# Minibinder design against a DUF86 domain-containing protein from Leptolyngbyaceae

Target sequence: MPRDLHSLFDIVHSAELVVQYTNGVLEEDFSTDEQLQDATIRRLLVIGEAAGRISEAGRNELSTIDWPKIRGLRNRLVHEYDNISLEIVWAIAQTEMTDLVSKIKPLLPTEDQLSTEE

Starting binder: NIKIIIIILTEIKEEIAKKLTKLDKKVDDDDDDNDEDKEEIDYLVMIQLELIAILYKLRKKLQ

Backbone model:
């Protein structure tokens, strides 16, 4: 787990940003807002890249996370003409990000834990 | 009944997740790339992503 901390922080940070970006946003507004779409997709790509860096031991400890799905999502987003739709991106933003945060964040050190010896 | 459909699709998504986990470990354990296994992983991921979107729409209708 400690060897994976940087990647796990990247995942949680980007997932929380997706939640923040889409908070209070209607799906119809998302579908016409290219800047929001690009920002959201960028965060999903960061999540997938970070997931690829997670060790086998880290994946086994967090076995309730669908790691192949997260990496596979990134792979499909990288291919510009793939068939992934904004409906899929929106659904991931609305449902999968909070789930991902809830599974990882409790295992991460807090600022107090990182600021020991003060 | 939308609730029953949600239960069935959720169970299917979970079974696909289990199969993906097995295939992913098989590919990791073998240094050889198996093109058939990688193609199956990509296909199953596509189905999972579609199920996520379908489930989102169905759950939204219950609200």
């Amino acid at each position: 787990m400690p060897r994976d901390l940087h990647s796990l922080f990247d995942i949680v940070h980007s997932a929380e940003l997706v939640v923040q970006y889409t908070n209070g946003v209607l799906e119809e507004d998302f579908s016409t807002d290219e800047q929001l779409q690009d920002a959201t997709i960028r965060r999903l790509l960061v999540i997938g890249e970070a997931a690829g860096r997670i060790s086998e031991a880290g994946r086994n400890e967090l076995s309730t996370i669908d790691w192949p799905k997260i990496r596979g999502l990134r792979n499909r987003l990288v291919h510009e003409y793939d068939n992934i739709s904004l409906e899929i991106v929106w659904a991931i933003a609305q449902t999968e990000m909070t789930d991902l945060v809830s599974k990882i964040k409790p295992l991460l050190p807090t600022e107090d834990q990182l600021s020991t010896e003060e | 009944n939308i609730k029953i459909i949600i239960i069935i699709l959720t169970e299917i998504k979970e079974e696909i997740a289990k199969k993906l986990t097995k295939l992913d470990k098989k590919v990791d354990d073998d240094d050889d790339d198996n093109d058939e296994d990688k193609e199956e992983i990509d296909y199953l991921v596509m189905i999972q992503l579609e199920l996520i979107a379908i489930l989102y729409k169905l759950r939204k209708k219950l609200q």

Every structure and binding effect described here is a computational prediction, not a measurement.

## The face of binder helix 2

The D42->F/E50->K/K60->E change is predicted to hurt binding badly relative to the starting design, which serves as the template. Binder D42 forms a salt bridge with target R76, whereas phenylalanine can only lie against it. Binder position 50 grazes target I88 either way, and the new E60 sits near the like charge of target E27. The pose shifts, and binder K57 loses its salt bridge to target E87. Poorer charge pairing is a plausible cause, and the swaps are dropped.

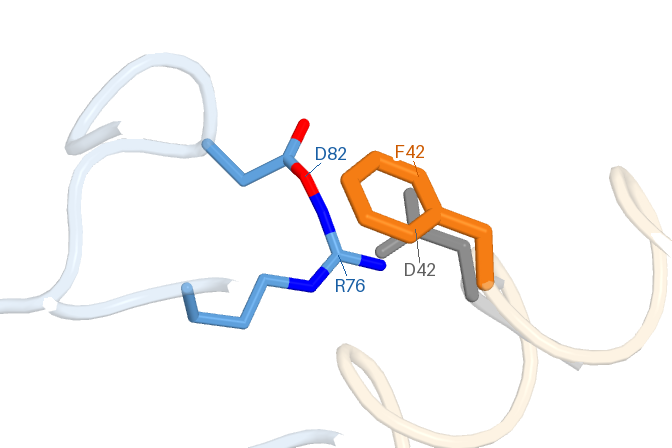
D42->F beside target R76 and D82, with the old side chain gray, the new one orange and target residues blue. Here and below, any dashes link polar atoms that lie close in one sampled model; some don't hold up in repeat predictions, and the text doesn't count them.

According to the structural model, L49->M/A53->R/Y56->F decreases binding to the target. Methionine keeps the leucine's contacts with target L73 and I88 and adds K69, while arginine gains a salt bridge to target E87. However, phenylalanine lacks the hydroxyl of binder Y56, and the hydrogen bond to target W90 disappears. Binder K13 also comes near the like charge of target K69. These costs may outweigh the gains, and the template stays.

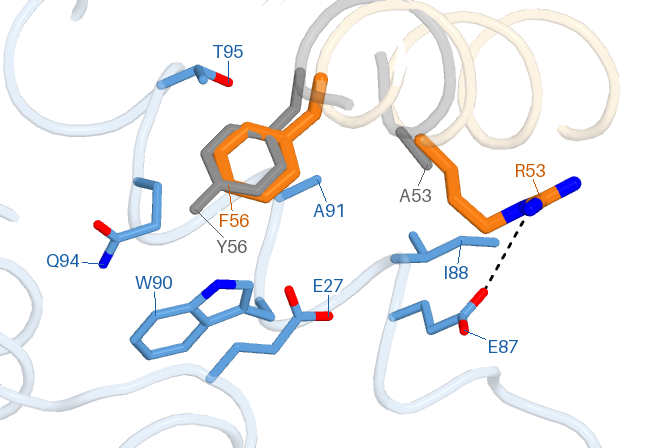
Y56->F and A53->R with target E27, E87, I88, W90, A91, Q94 and T95.

## Binder helix 1 and the target's P68 and R71

D24->P/K25->R/I52->A leaves the binder's predicted hold on the target far looser, with no reliable placement for the mutant. In the template, D24 touches target P68 and pairs with R71, K25 brushes target N60, and I52 rests against target A91 and E96. Proline could disturb helix 1, and alanine removes nonpolar bulk from helix 2, so either might be responsible.

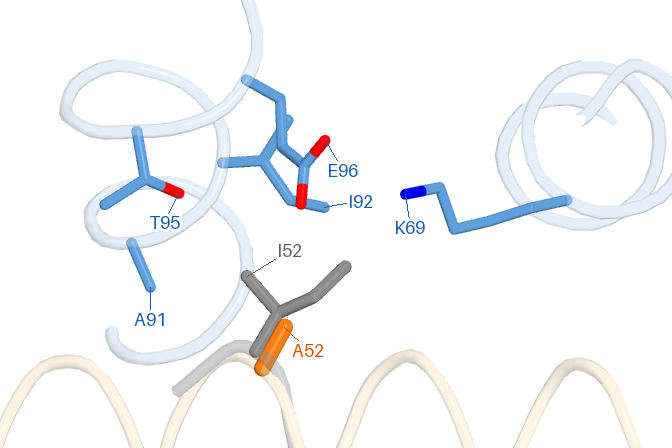
I52->A with target K69, A91, I92, T95 and E96.

When D24->N/K25->L/D28->Y is introduced into the template, modelled binding is greatly weakened. Asparagine still touches target P68 but gives up the salt bridge to R71. Binder D28's salt bridge to target R59 also goes, and neither the tyrosine nor the leucine finds a lasting partner. Losing both charge pairs together may be the problem.

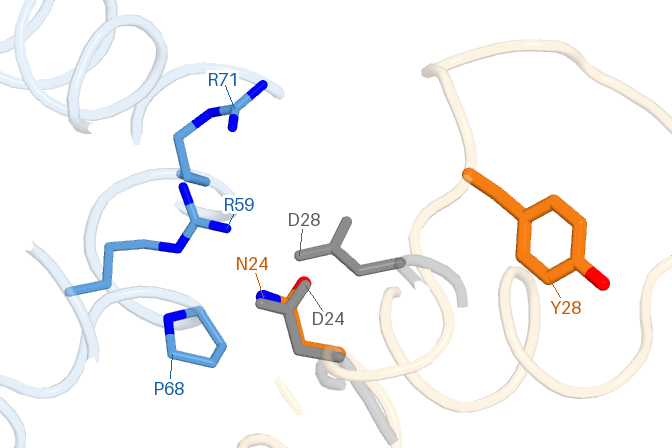
D24->N and D28->Y with target R59, P68 and R71.

The predicted interface for D24->R/D29->E/E50->A is likely far worse than the template's, and the model cannot settle on a binding position. Arginine would put a positive charge where binder D24 pairs with target R71, suggesting repulsion. Glutamate at 29 retains a negative charge near target E56, and alanine at 50 replaces a residue that only skims target I88. The starting design remains the template.

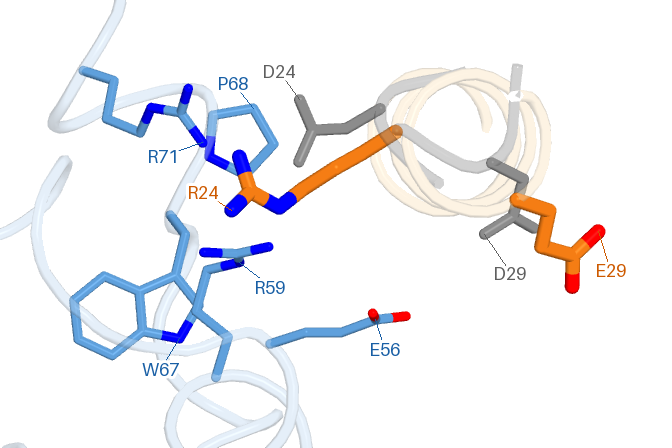
D24->R and D29->E with target E56, R59, W67, P68 and R71.

## The edges at target R76 and E87

The D42->N/A53->V/Y56->V change hurts predicted binding. Neutral asparagine does not hold target R76, and binder M46 loses touch with that arginine too. Valine at 53 extends its contacts from target I88 to E87 and A91. Valine at 56 keeps target A91 and T95, but loses Q94 and both the packing and the hydrogen bond with W90. The extra contact at 53 apparently cannot make up for losses at both ends of the interface.

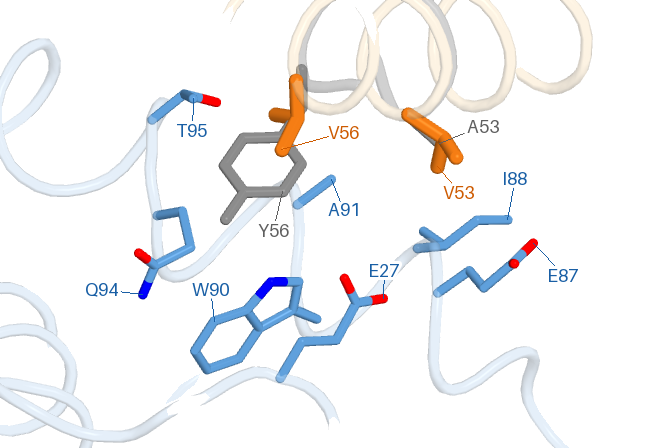
Y56->V and A53->V with target E27, E87, I88, W90, A91, Q94 and T95.

In the structural model, D24->E/D42->L/K57->R sharply decreases binding. Glutamate preserves the contacts with target P68 and R71, so suspicion falls on the other swaps. Leucine at 42 abandons target R76, and arginine at 57 pairs with target E27 in place of E87. Conserving a charge does not guarantee the same partner. The template is unchanged.

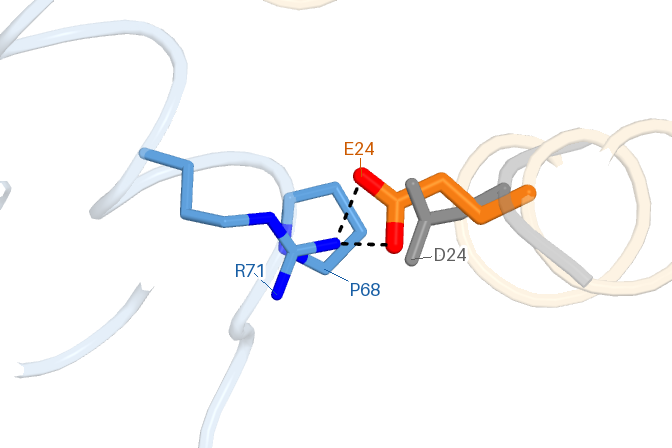
D24->E with target P68 and R71.

## Around target D66, P68 and K69

A17->P/D24->Q/Q48->E leaves the computed hold on the target tighter, and this mutant becomes the template. Proline lies against target D66, which alanine only grazes. Glutamine at 24 keeps target P68 without the R71 salt bridge, so that bridge appears dispensable. Glutamate at 48 stays against target K69, a suitable opposite charge, although the acidic D66 is also close. Binder L49 gains target K69 and binder I52 gains target I92. Closer seating of helix 2 may explain the gain, which cannot be assigned to one swap.

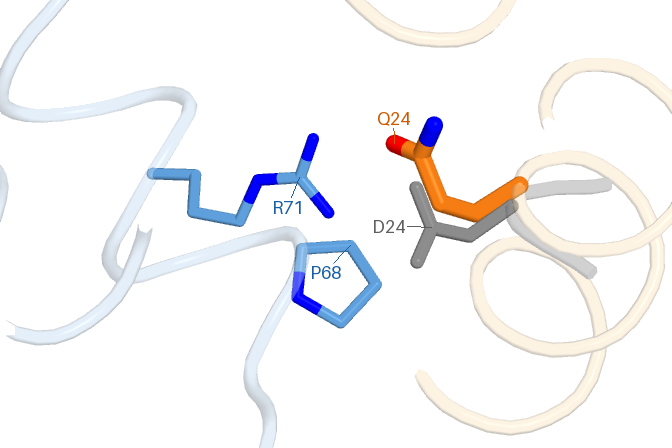
D24->Q with target P68 and R71.

With D28->N/E48->D/K57->E in the new template, predicted binding is severely weakened. Binder position 28 loses what are now only faint contacts with target R59 and R71. The shorter aspartate at 48 no longer reaches target K69 yet remains near D66. Glutamate at 57 forfeits the bridge to target E87 and approaches the like-charged E27. Binder K60 picks up a bridge to E27, but binder Q24 and I52 lose target P68 and I92, respectively. The swaps are discarded.

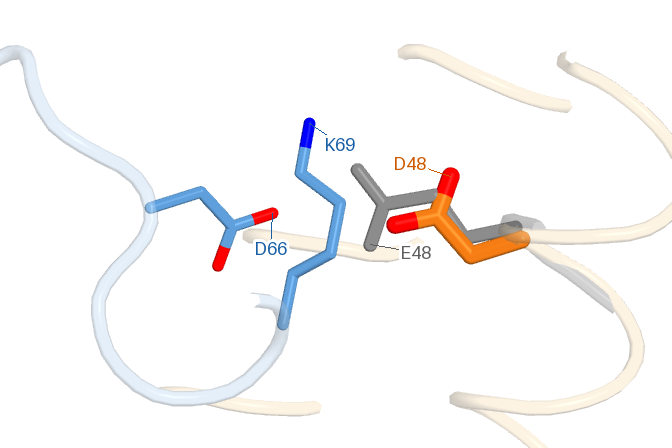
E48->D with target D66 and K69.

The modelled interface for Q24->W/M46->N/I52->A is likely much poorer than the template's. Tryptophan lies against target P68 and R71 and hydrogen bonds to the P68 backbone, while asparagine at 46 still touches target R76. Alanine at 52, though, loses target A91 and I92 and only brushes E96, and binder K13 nears the like-charged target K69. New contacts on helix 1 seem unable to offset a gap in the nonpolar center.

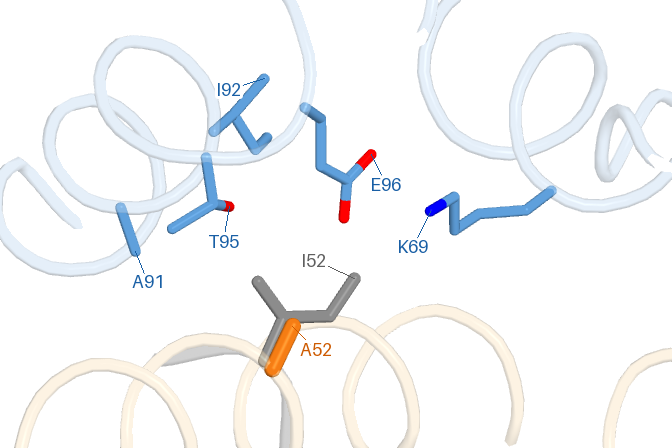
I52->A with target K69, A91, I92, T95 and E96.

The L20->F/V45->L/A53->V change is expected to hurt binding greatly. Phenylalanine keeps target P68, leucine spreads from target G72 to K69 and R76, and valine adds target E87 to I88. Meanwhile, binder Q24 loses target P68 and binder L49 loses target K69. All three side chains grow, so crowding is possible, but the contacts alone do not explain so large a drop.

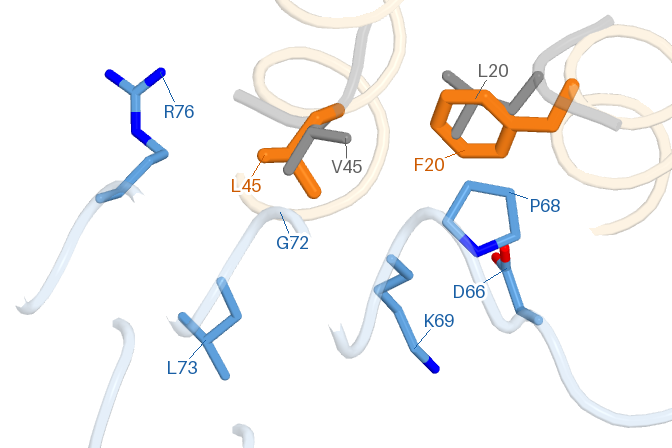
V45->L and L20->F with target D66, P68, K69, G72, L73 and R76.

According to the model, K25->Y/M46->L/E48->D strongly decreases binding. Tyrosine trades a glancing contact with target E56 for a hydrogen bond to target N60, and leucine preserves the contact with target R76. Aspartate at 48 again loses target K69 while staying near D66, making it the likeliest culprit. The template stands.

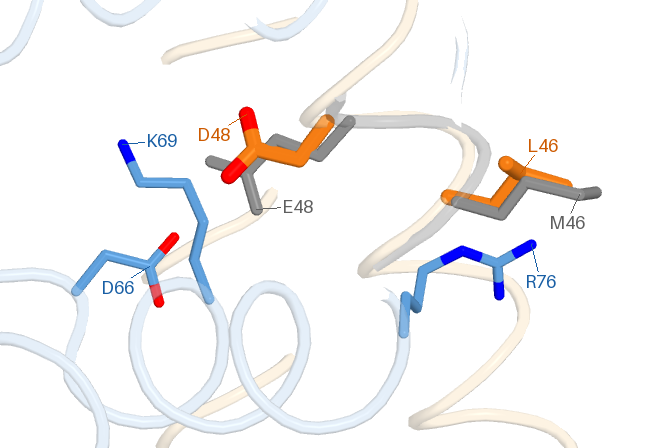
E48->D and M46->L with target D66, K69 and R76.

L20->N/M46->G/R59->N leaves the predicted hold tighter, and this mutant takes over as the template. Asparagine at 20 still touches target P68, glycine at 46 only skims target R76, and binder position 59 has no stable contact before or after. Binder D42 adds a backbone hydrogen bond with target R76, and binder V45 reaches target P68 as binder Q24 lets go of it. Binder D28 comes near the like-charged target E56. Removing the methionine may let helix 2 settle closer, though no swap is tested alone.

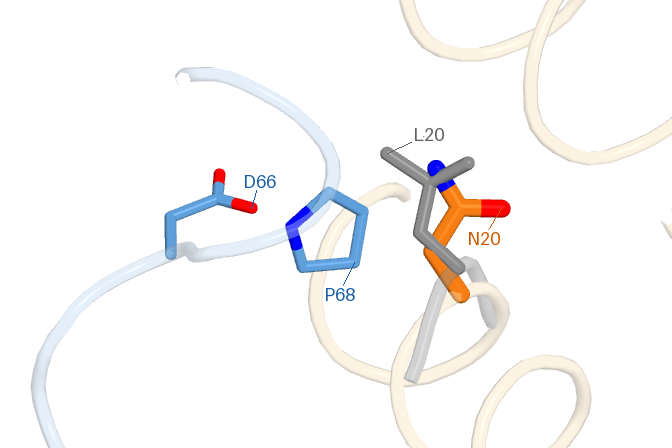
L20->N with target D66 and P68.

When E48->D/E50->N/K60->R enters this template, modelled binding is drastically weakened and no trustworthy complex emerges. In the template, E50 only grazes target I88 and K60 has no regular partner, whereas E48 lies against target K69. Shortening that glutamate is again the natural suspect.

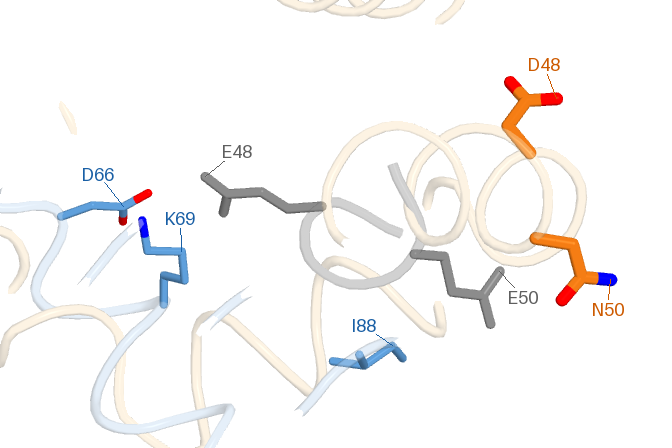
E48->D and E50->N, overlaid on the template's pose, with target D66, K69 and I88.

## The nonpolar patch at target L73, I88, A91 and I92

The predicted interface for L49->M/I52->R/K60->R is likely far inferior to the template's, with the binder's position left uncertain. Binder L49 normally contacts target K69, L73 and I88, and binder I52 covers target A91 and I92. Methionine is at least nonpolar and position 60 lies outside the steady contacts, so a charged arginine pressed into this patch is the most plausible cause.

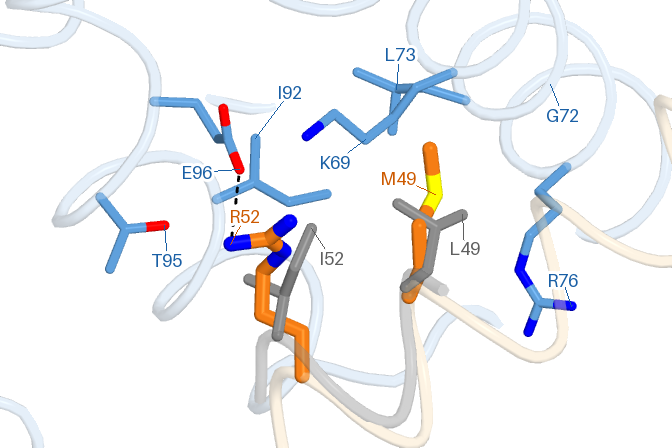
L49->M and I52->R with target K69, G72, L73, R76, I92, T95 and E96.

The E48->V/I52->Y/K60->H change badly hurts predicted binding and yields no dependable pose. Valine removes the acidic side chain next to target K69, and tyrosine may be too large for the isoleucine's place against target A91 and I92. The histidine replaces a lysine that makes no lasting contact.

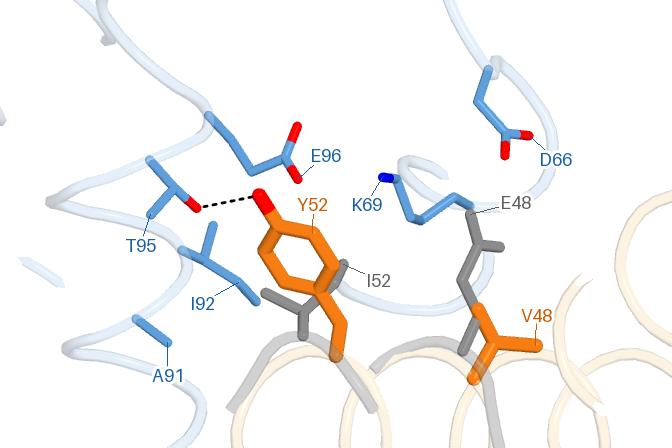
I52->Y and E48->V with target D66, K69, A91, I92, T95 and E96.

By the structural model, D28->K/L49->N/A53->W greatly decreases binding, and the mutant cannot be placed with confidence. Each swap has a possible cost. Lysine reverses a charge that pairs with target R59 in this template, asparagine brings a polar group to target L73 and I88, and tryptophan must fit where only an alanine meets I88.

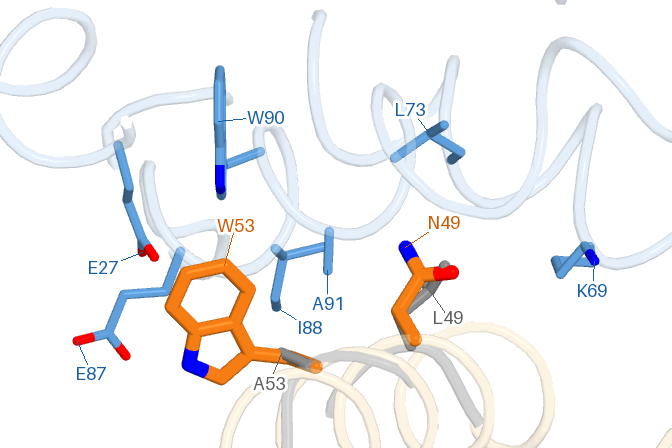
L49->N and A53->W, overlaid on the template's pose, with target E27, K69, L73, E87, I88, W90 and A91.

D42->N/L49->D/I52->V leaves the computed hold far looser, again without a credible pose. Asparagine removes the charge that pairs with target R76, aspartate would bury a charge against target L73 and I88, and valine offers less surface to target A91 and I92. The template is retained.

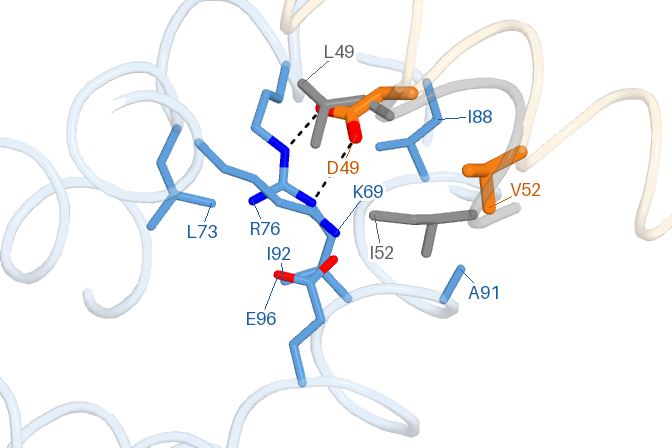
L49->D and I52->V with target K69, L73, R76, I88, A91, I92 and E96.

## What the target wants from a binder

The best design carries A17->P/L20->N/D24->Q/M46->G/Q48->E/R59->N. It is predicted to bind better than the starting design, and its interface is modelled with confidence.

Final binder: NIKIIIIILTEIKEEIPKKNTKLQKKVDDDDDDNDEDKEEIDYLVGIELELIAILYKLNKKLQ

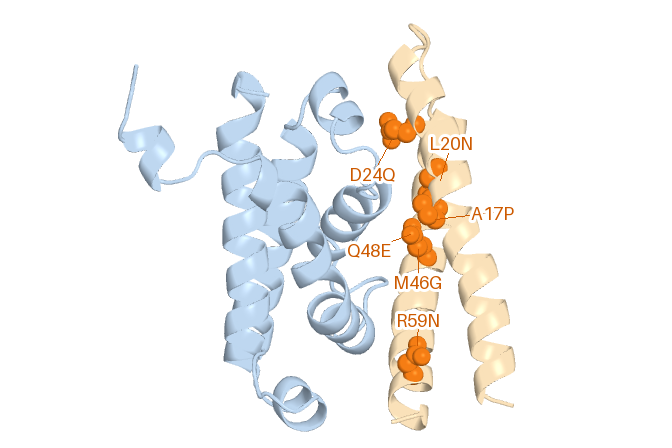
The final complex, with the target pale blue, the binder pale orange and side chains that differ from the start as orange spheres.

Because the swaps always come in groups, preferences at single positions are inferences. The predictions favor a closely fitted nonpolar face on binder helix 2: V45 against target P68, K69 and G72, L49 against target K69, L73 and I88, I52 against target A91 and I92, and a small A53 against target I88. Binder Y56 extends this face, with its ring against target W90, A91, Q94 and T95 and a hydrogen bond to W90.

Around that center, the predictions favor aspartate at binder position 42 for target R76, glutamate at 48 to reach target K69, and lysine at 57 for target E87. On helix 1, binder D28 pairs with target R59, and binder N20 touches target P68. A salt bridge to target R71 and a large side chain at binder position 46 both appear unnecessary.

The predictions argue against polar or charged residues at binder positions 49 and 52, shrinking 52, enlarging 53, shortening 48 to aspartate, and losing the acid at 42 or the tyrosine at 56. Several mutants gain contacts and still fare worse, so a new contact seems worthwhile only if the existing fit survives.